Client: The target is an ACB domain-containing protein, possibly just one domain of it: MDEKELEIRFQEAVEIASKMSQSELPQDVQLRLYAYYKQATFGTINYNNSADFDLRNAFKTNAWMQISHLSIDEAKELYTEAIHEIANSKK

The starting nanobody is: QLQLVESGGGLVQAGGSMRLSCAASGFIFNMEVGWHRQAPGKQRELVAKIYREDTNYDDSVKGRFTISRDNTKNTVYLQMNSLKVEDTAVYYCAALVSVFGLDDEYWGQGTQVTVSS

Predicted starting complex, target first:
Amino acid sequence: MDEKELEIRFQEAVEIASKMSQSELPQDVQLRLYAYYKQATFGTINYNNSADFDLRNAFKTNAWMQISHLSIDEAKELYTEAIHEIANSKK
Amino acid sequence: QLQLVESGGGLVQAGGSMRLSCAASGFIFNMEVGWHRQAPGKQRELVAKIYREDTNYDDSVKGRFTISRDNTKNTVYLQMNSLKVEDTAVYYCAALVSVFGLDDEYWGQGTQVTVSS
């Protein structure tokens, strides 16, 4: 899958996700999707920009850091796959 | 990490015009991007925001300010016309990323706009 095709599929998955009920997913699934999205969109977290660090945000920061080894493209693929799995399981 | 850099601020006479730019280091299409301002001794307030095709303005700037976006440059603009002394403030660009209710805000460093009478 080339970069343009992957980007299109990723953006389609983001659109699908925007229509989902967010409160019905388990919290660990929400954090995983958050981490994939952040890695796919922004790359690896820059810890030096944590001057605004908030303890209530610690779970988000930890989840993003845990997948810092993923490339941007790998994160796009994983996000897209996860969203489609969730969408199909509701049928 | 998303970085936002404002530019275009400076000194302008009342009745004049100025365009602010907010350059993003990453793709911002699916984000809500806004301009906020903070005058000395006051709280930061939303001026205008854009999400895809939807724009919203504070009543104090409607008809005078226009927010727009160039997705090919990952840049958001604030065109400010008919400037008033009360528009004097530091103007901040902000982007909101929301993933399943897990929200992050990103802020620029700000650019000073001074409107002289």

How does it sit on the target?

Consultant: All structures and outcomes here are computed predictions, not laboratory measurements. Numbering is sequential along each chain, with no antibody scheme.

CDR3 supplies most of the interface. Its F100 nestles among target A17, M20, Q22, L25, Q30, L33 and I83. Binder V97, V99 and L102 lie along the target helix bearing Y34 and Y37, while binder D104 and Y106 reach target K38. From CDR1, N30 hydrogen-bonds to target Q11, and from CDR2, R52 pairs with target E15. Each variant is compared with the template, meaning the best design so far.

Client: What does V97D do in CDR3?

Consultant: It comes out ahead in the prediction and becomes the template. Valine rests against target Y37 and F42. Aspartate gives up F42 but stays against Y37, hydrogen-bonds to it and forms a salt bridge with target K38. A carboxylate probably suits a spot that offers both a tyrosine hydroxyl and a positive charge. Further along, binder F100 and G101 gain backbone hydrogen bonds to target Q22 and R56 respectively, though F100 loses touch with target M20.

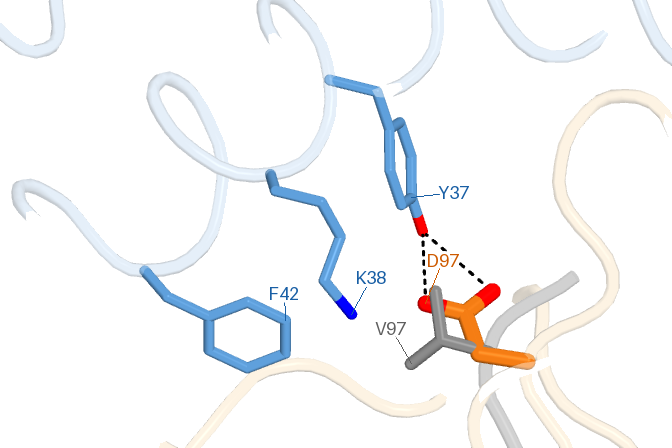
V97D beside target Y37, K38 and F42, with the old side chain gray, the new one orange and target residues blue. Throughout, dashed lines are the polar contacts of just the one model drawn; the description keeps to bonds found in a majority of the models.

Client: And F27H, in CDR1?

Consultant: The prediction puts it about level, so the template keeps F27. Phenylalanine leans on target Q11, whereas histidine makes no lasting contact. That suggests this bit of packing contributes little.

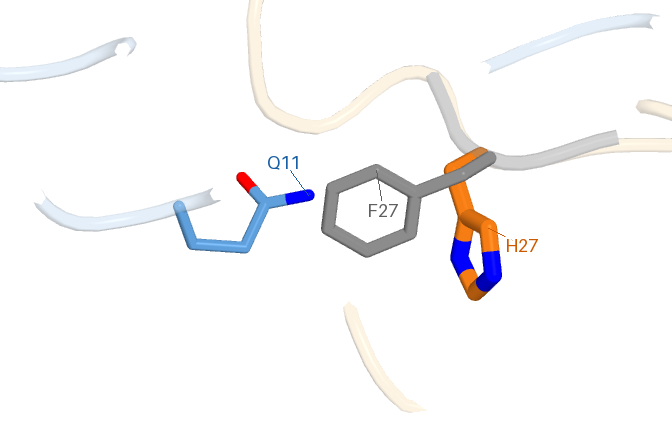
F27H with target Q11.

Client: How does G101W fare in CDR3?

Consultant: This replacement comes out ahead and is carried forward. Glycine's backbone hydrogen bond to target R56 gives way to tryptophan lying against target Q22 and Q30. Binder N30 also gains contact with target Y37, and binder F100 trades packing on target Q22 for M20. The broad ring may help by covering surface that glycine cannot, although the neighboring shifts could matter too.

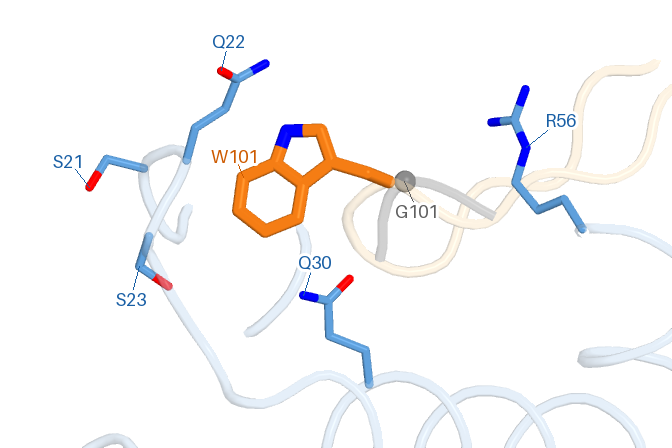
G101W with target Q22, Q30 and R56.

Client: What about L102F+D103Y, just along the loop?

Consultant: The pair falls far behind in the prediction, with no reliable placement on the target. In the template, L102 fits among target Q30, L31, Y34, R56 and K60, and the backbone of D103 hydrogen-bonds to K60. The rings may crowd this patch, or losing an acid near positive residues may hurt. Neither replacement can be singled out here.

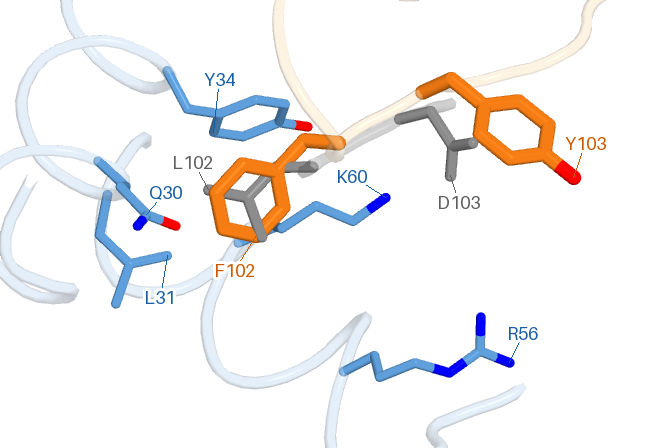
L102F+D103Y with target Q30, L31, Y34, R56 and K60.

Client: What happens with D97W?

Consultant: It comes out far behind. Tryptophan cannot reproduce aspartate's salt bridge to target K38, and it is probably too bulky for the space beside target Y37. The modelled complex is too uncertain to assign new contacts.

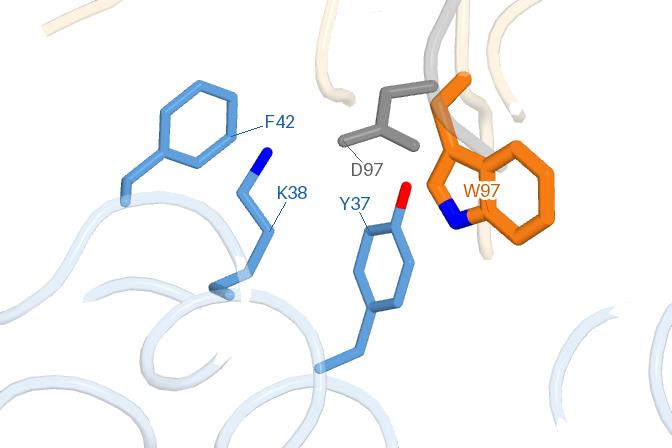
D97W laid onto the template's pose, with target Y37, K38 and F42.

Client: And D97F?

Consultant: That also lands far behind, without a dependable pose. Phenylalanine is smaller than tryptophan, but its side chain offers neither a charge for target K38 nor a hydrogen bond for Y37. Aromatic neighbors on the target evidently do not make this a good place for a ring.

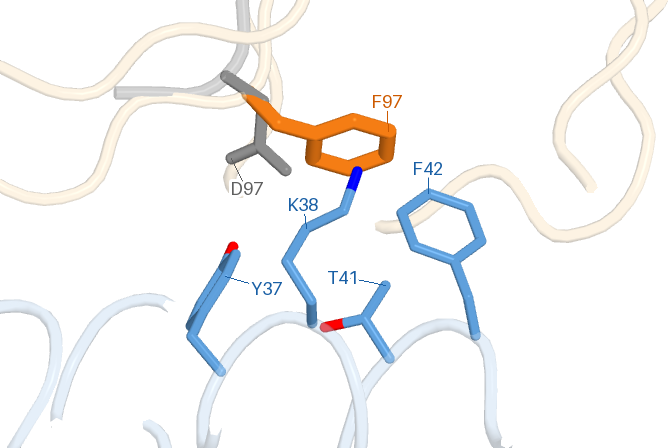
D97F with target Y37, K38, T41 and F42.

Client: How about D97N+W101F?

Consultant: The prediction places it far behind and settles on no clear arrangement. Asparagine keeps roughly aspartate's shape but loses the charge facing target K38, while phenylalanine shrinks the ring against target Q22 and Q30. A preference for an acid at binder position 97 would fit all its variants, but this pair does not isolate that effect.

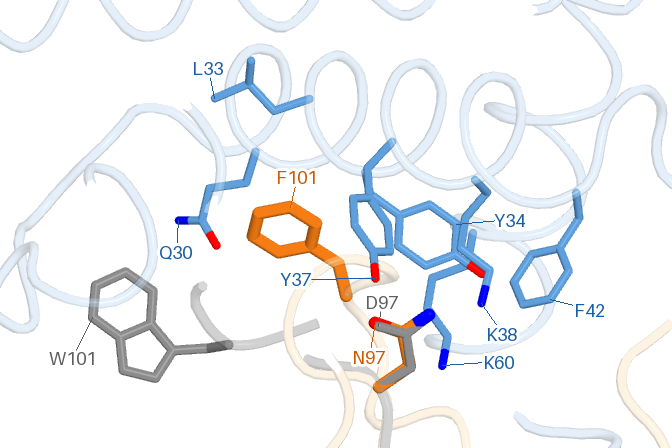
D97N+W101F laid onto the template's pose, with target Q30, Y34, Y37 and K38.

Client: What does Y106I do, at the end of CDR3?

Consultant: It comes out far behind. Tyrosine hydrogen-bonds to target K38, which the shorter, nonpolar isoleucine side chain cannot do. With no trustworthy pose for the variant, it is unclear whether the hydroxyl or the ring is missed more.

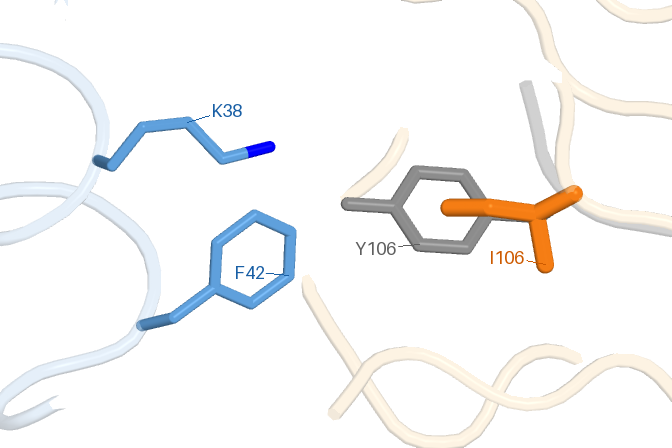
Y106I laid onto the template's pose, with target K38 and F42.

Client: And W101Y+Y106L?

Consultant: This variant is far behind in the prediction too, and its contacts cannot be read reliably. Tyrosine offers target Q22 and Q30 a smaller ring than tryptophan, and leucine removes the side-chain hydrogen bond to target K38. The result resembles Y106I, though W101Y may contribute.

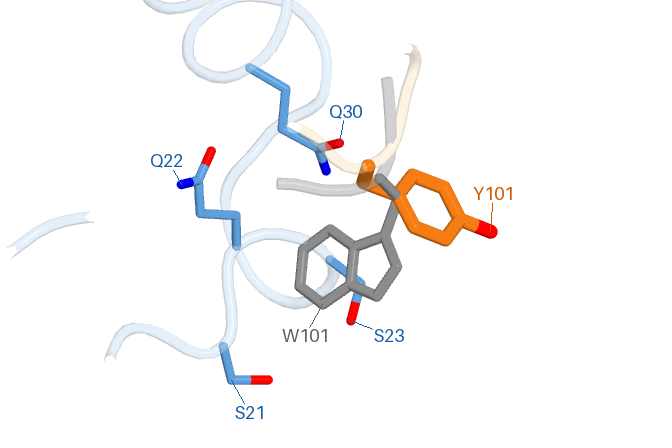
W101Y with target S21, Q22, S23 and Q30.

Client: What comes of W101L+L102T?

Consultant: It falls far behind, with no convincing fit to the target. Leucine removes the flat ring beside target Q22 and Q30. Threonine puts a shorter, more polar side chain where L102 meets target L31 and Y34. Lost packing at either position is a plausible cause.

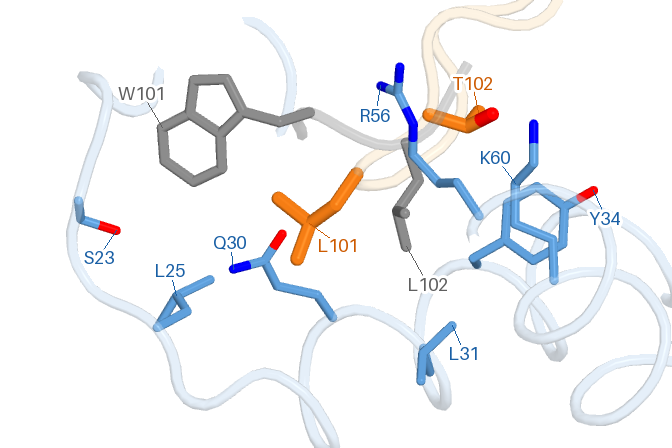
W101L+L102T laid onto the template's pose, with target Q30, L31, Y34, R56 and K60.

Client: Back in CDR1, how does F29Y do?

Consultant: It comes out ahead in the prediction, and Y29 joins the template. Phenylalanine only grazes target Q11, whereas tyrosine settles against it. Binder R52 gains hydrogen bonds to that glutamine's side chain and backbone, and binder W101 picks up contact with target Q27. The hydroxyl may suit this polar edge, but the new hydrogen bonds belong to R52, so the benefit could be partly indirect.

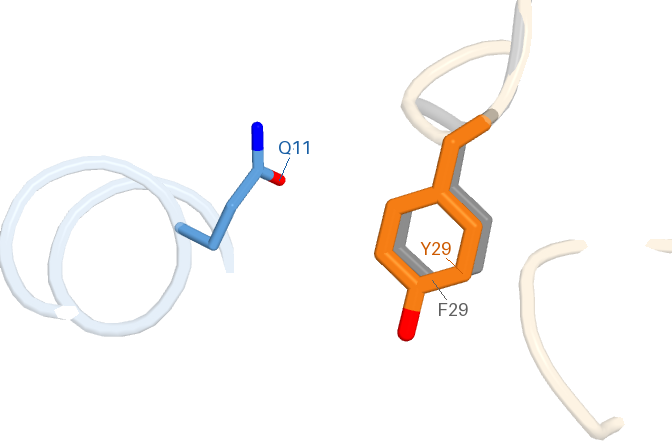
F29Y with target Q11.

Client: What about D104F in CDR3?

Consultant: That replacement comes out far behind. D104 lies against target Y34, hydrogen-bonds to it and forms salt bridges with target K38 and K60. Phenylalanine would put an uncharged ring between those lysines, which probably explains why no credible pose emerges.

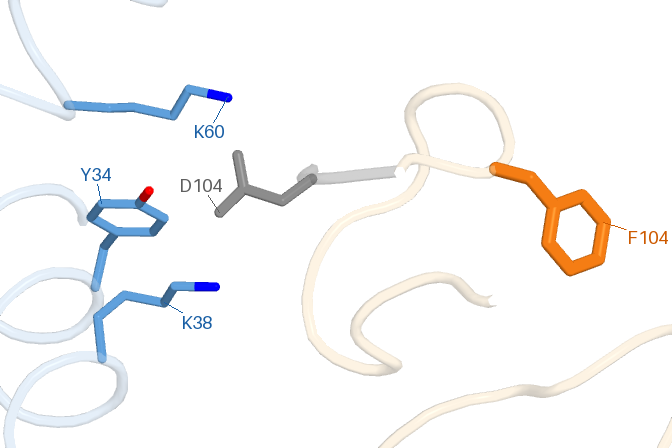
D104F laid onto the template's pose, with target Y34, K38 and K60.

Client: And S98R+W101S, in the same loop?

Consultant: Together they come out ahead, and both enter the template. S98 has no persistent target contact, and arginine only brushes target Q22. By now W101 rests on target Q27, Q30 and R56, with a backbone hydrogen bond to Q30. Serine sheds that packing but keeps the bond, adding a side-chain hydrogen bond to Q30 and a backbone one to R56. Binder F100 also gains contact with target I83.

Position 101 thus seems able to engage this polar surface through either packing or hydrogen bonds. The contacts change most there, but neither replacement can take the credit alone.

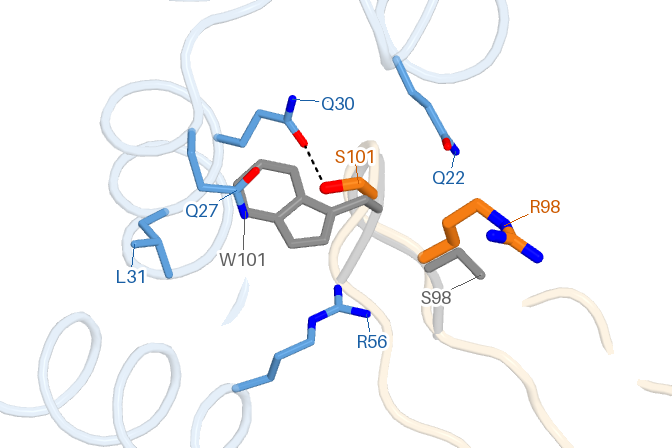
S98R+W101S with target Q22, Q27, Q30 and R56.

Client: How does F100L+L102S compare?

Consultant: It is far behind in the prediction, and its placement is uncertain. F100 fills a largely nonpolar pocket including target A17, M20, L25, L33 and I83, while L102 covers target L31 and Y34. Leucine probably fills the pocket less fully, and serine offers little nonpolar surface. Either loss could matter.

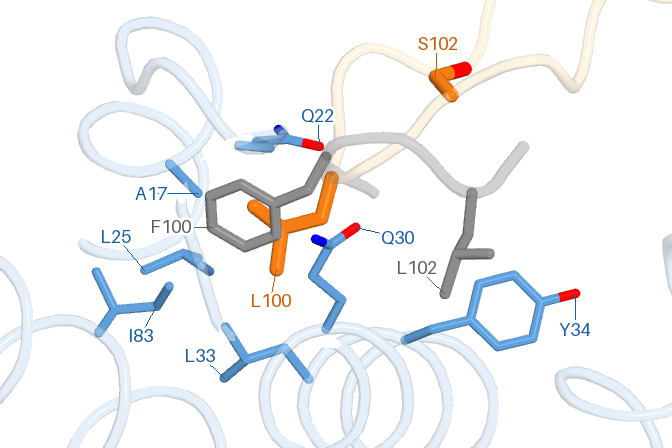
F100L+L102S with target A17, L25, L33, Y34 and I83.

Client: What about R52K+F100H, spanning CDR2 and CDR3?

Consultant: This pair comes out far behind, with no well-defined complex. Lysine keeps the charge that pairs with target E15, but lacks arginine's branched tip for also hydrogen-bonding to target Q11. Histidine brings a smaller, polar ring to the pocket F100 occupies. Both look like modest changes, and their effects cannot be separated.

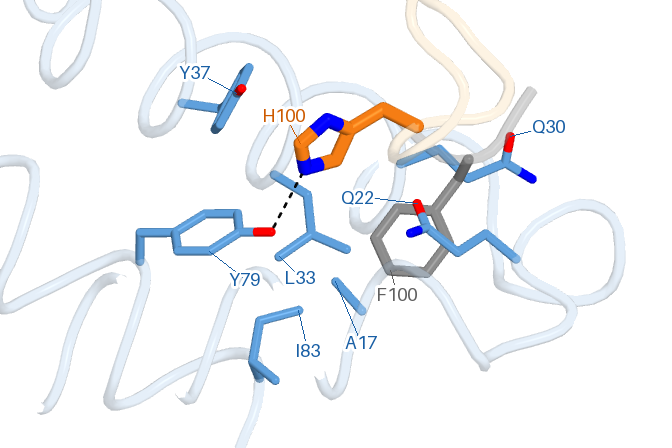
F100H with target A17, Q22, L33, Y79 and I83.

Client: And F27I+Y106M?

Consultant: The prediction leaves it far behind, without a reliable pose. F27 only skims target Q11 and T41, while methionine lacks the hydroxyl with which tyrosine can bond to target K38. The earlier Y106I result makes position 106 the likelier cause, though isoleucine could also disturb CDR1.

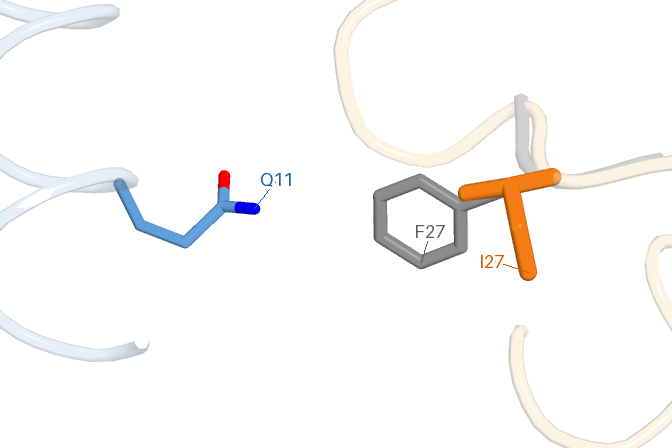
F27I laid onto the template's pose, with target Q11.

Client: What does D104T do?

Consultant: It comes out far behind, and no new contacts can be assigned with confidence. Threonine could in principle hydrogen-bond to target Y34, but it cannot replace aspartate's salt bridges to target K38 and K60. Taken with D104F, this suggests that the site needs the charge and that being small and polar is not enough.

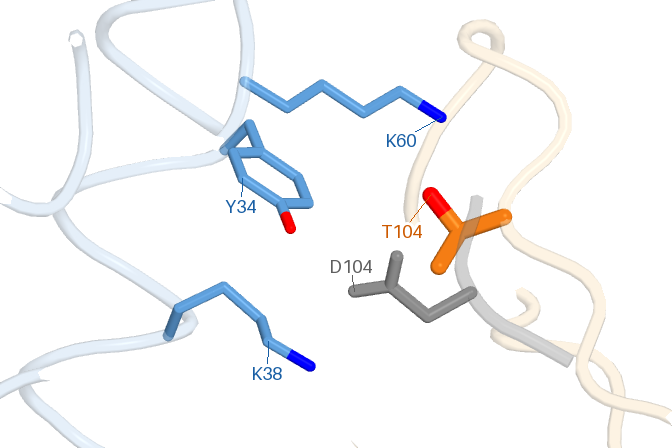
D104T with target Y34, K38 and K60.

Client: How does D103W fare?

Consultant: It falls far behind in the prediction. Aspartate and tryptophan both make the same backbone hydrogen bond to target K60, so the contacts do not explain the difference.

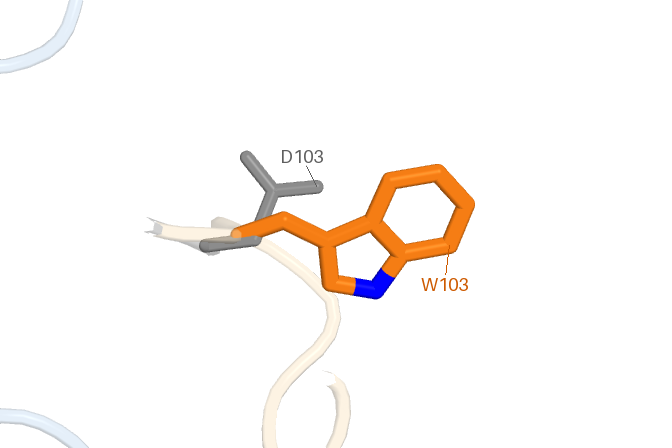
D103W, with no target residue near enough to be drawn.

Client: Which design is best overall?

Consultant: The one carrying F29Y+V97D+S98R+G101S relative to the start. It comes out far ahead of the starting design, although its predicted interface is only moderately confident.

Its sequence is: QLQLVESGGGLVQAGGSMRLSCAASGFIYNMEVGWHRQAPGKQRELVAKIYREDTNYDDSVKGRFTISRDNTKNTVYLQMNSLKVEDTAVYYCAALDRVFSLDDEYWGQGTQVTVSS

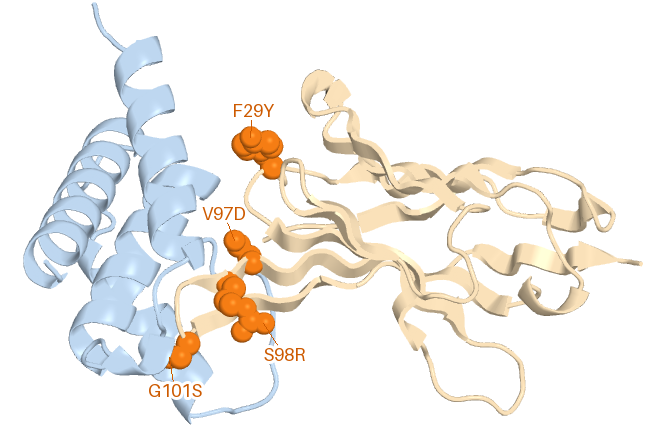
The whole final complex, with the target pale blue, the binder pale orange and side chains that differ from the start as orange spheres.

Client: So what does this target want from a binder?

Consultant: The predictions favor a CDR3 that combines nonpolar packing with well-placed acids. Binder F100 fills the pocket around target L25, L33 and I83, flanked by aliphatic V99 and L102 along the helix. Aspartates at binder 97 and 104 each pair a tyrosine hydrogen bond with charge attraction: D97 to target Y37 and K38, and D104 to target Y34, K38 and K60. Binder Y106 also hydrogen-bonds to that K38.

Around this core, they favor polar partners: binder Y29, N30 and R52 at target Q11, with R52 also reaching E15. At binder 101, tryptophan is ahead of glycine, and serine together with R98 is further ahead.

They argue against rings at binder 97, uncharged replacements at 104, aliphatic side chains at 106 and tryptophan at 103. Smaller or more polar residues at 100 and 102 also look risky, though that evidence comes only from paired replacements.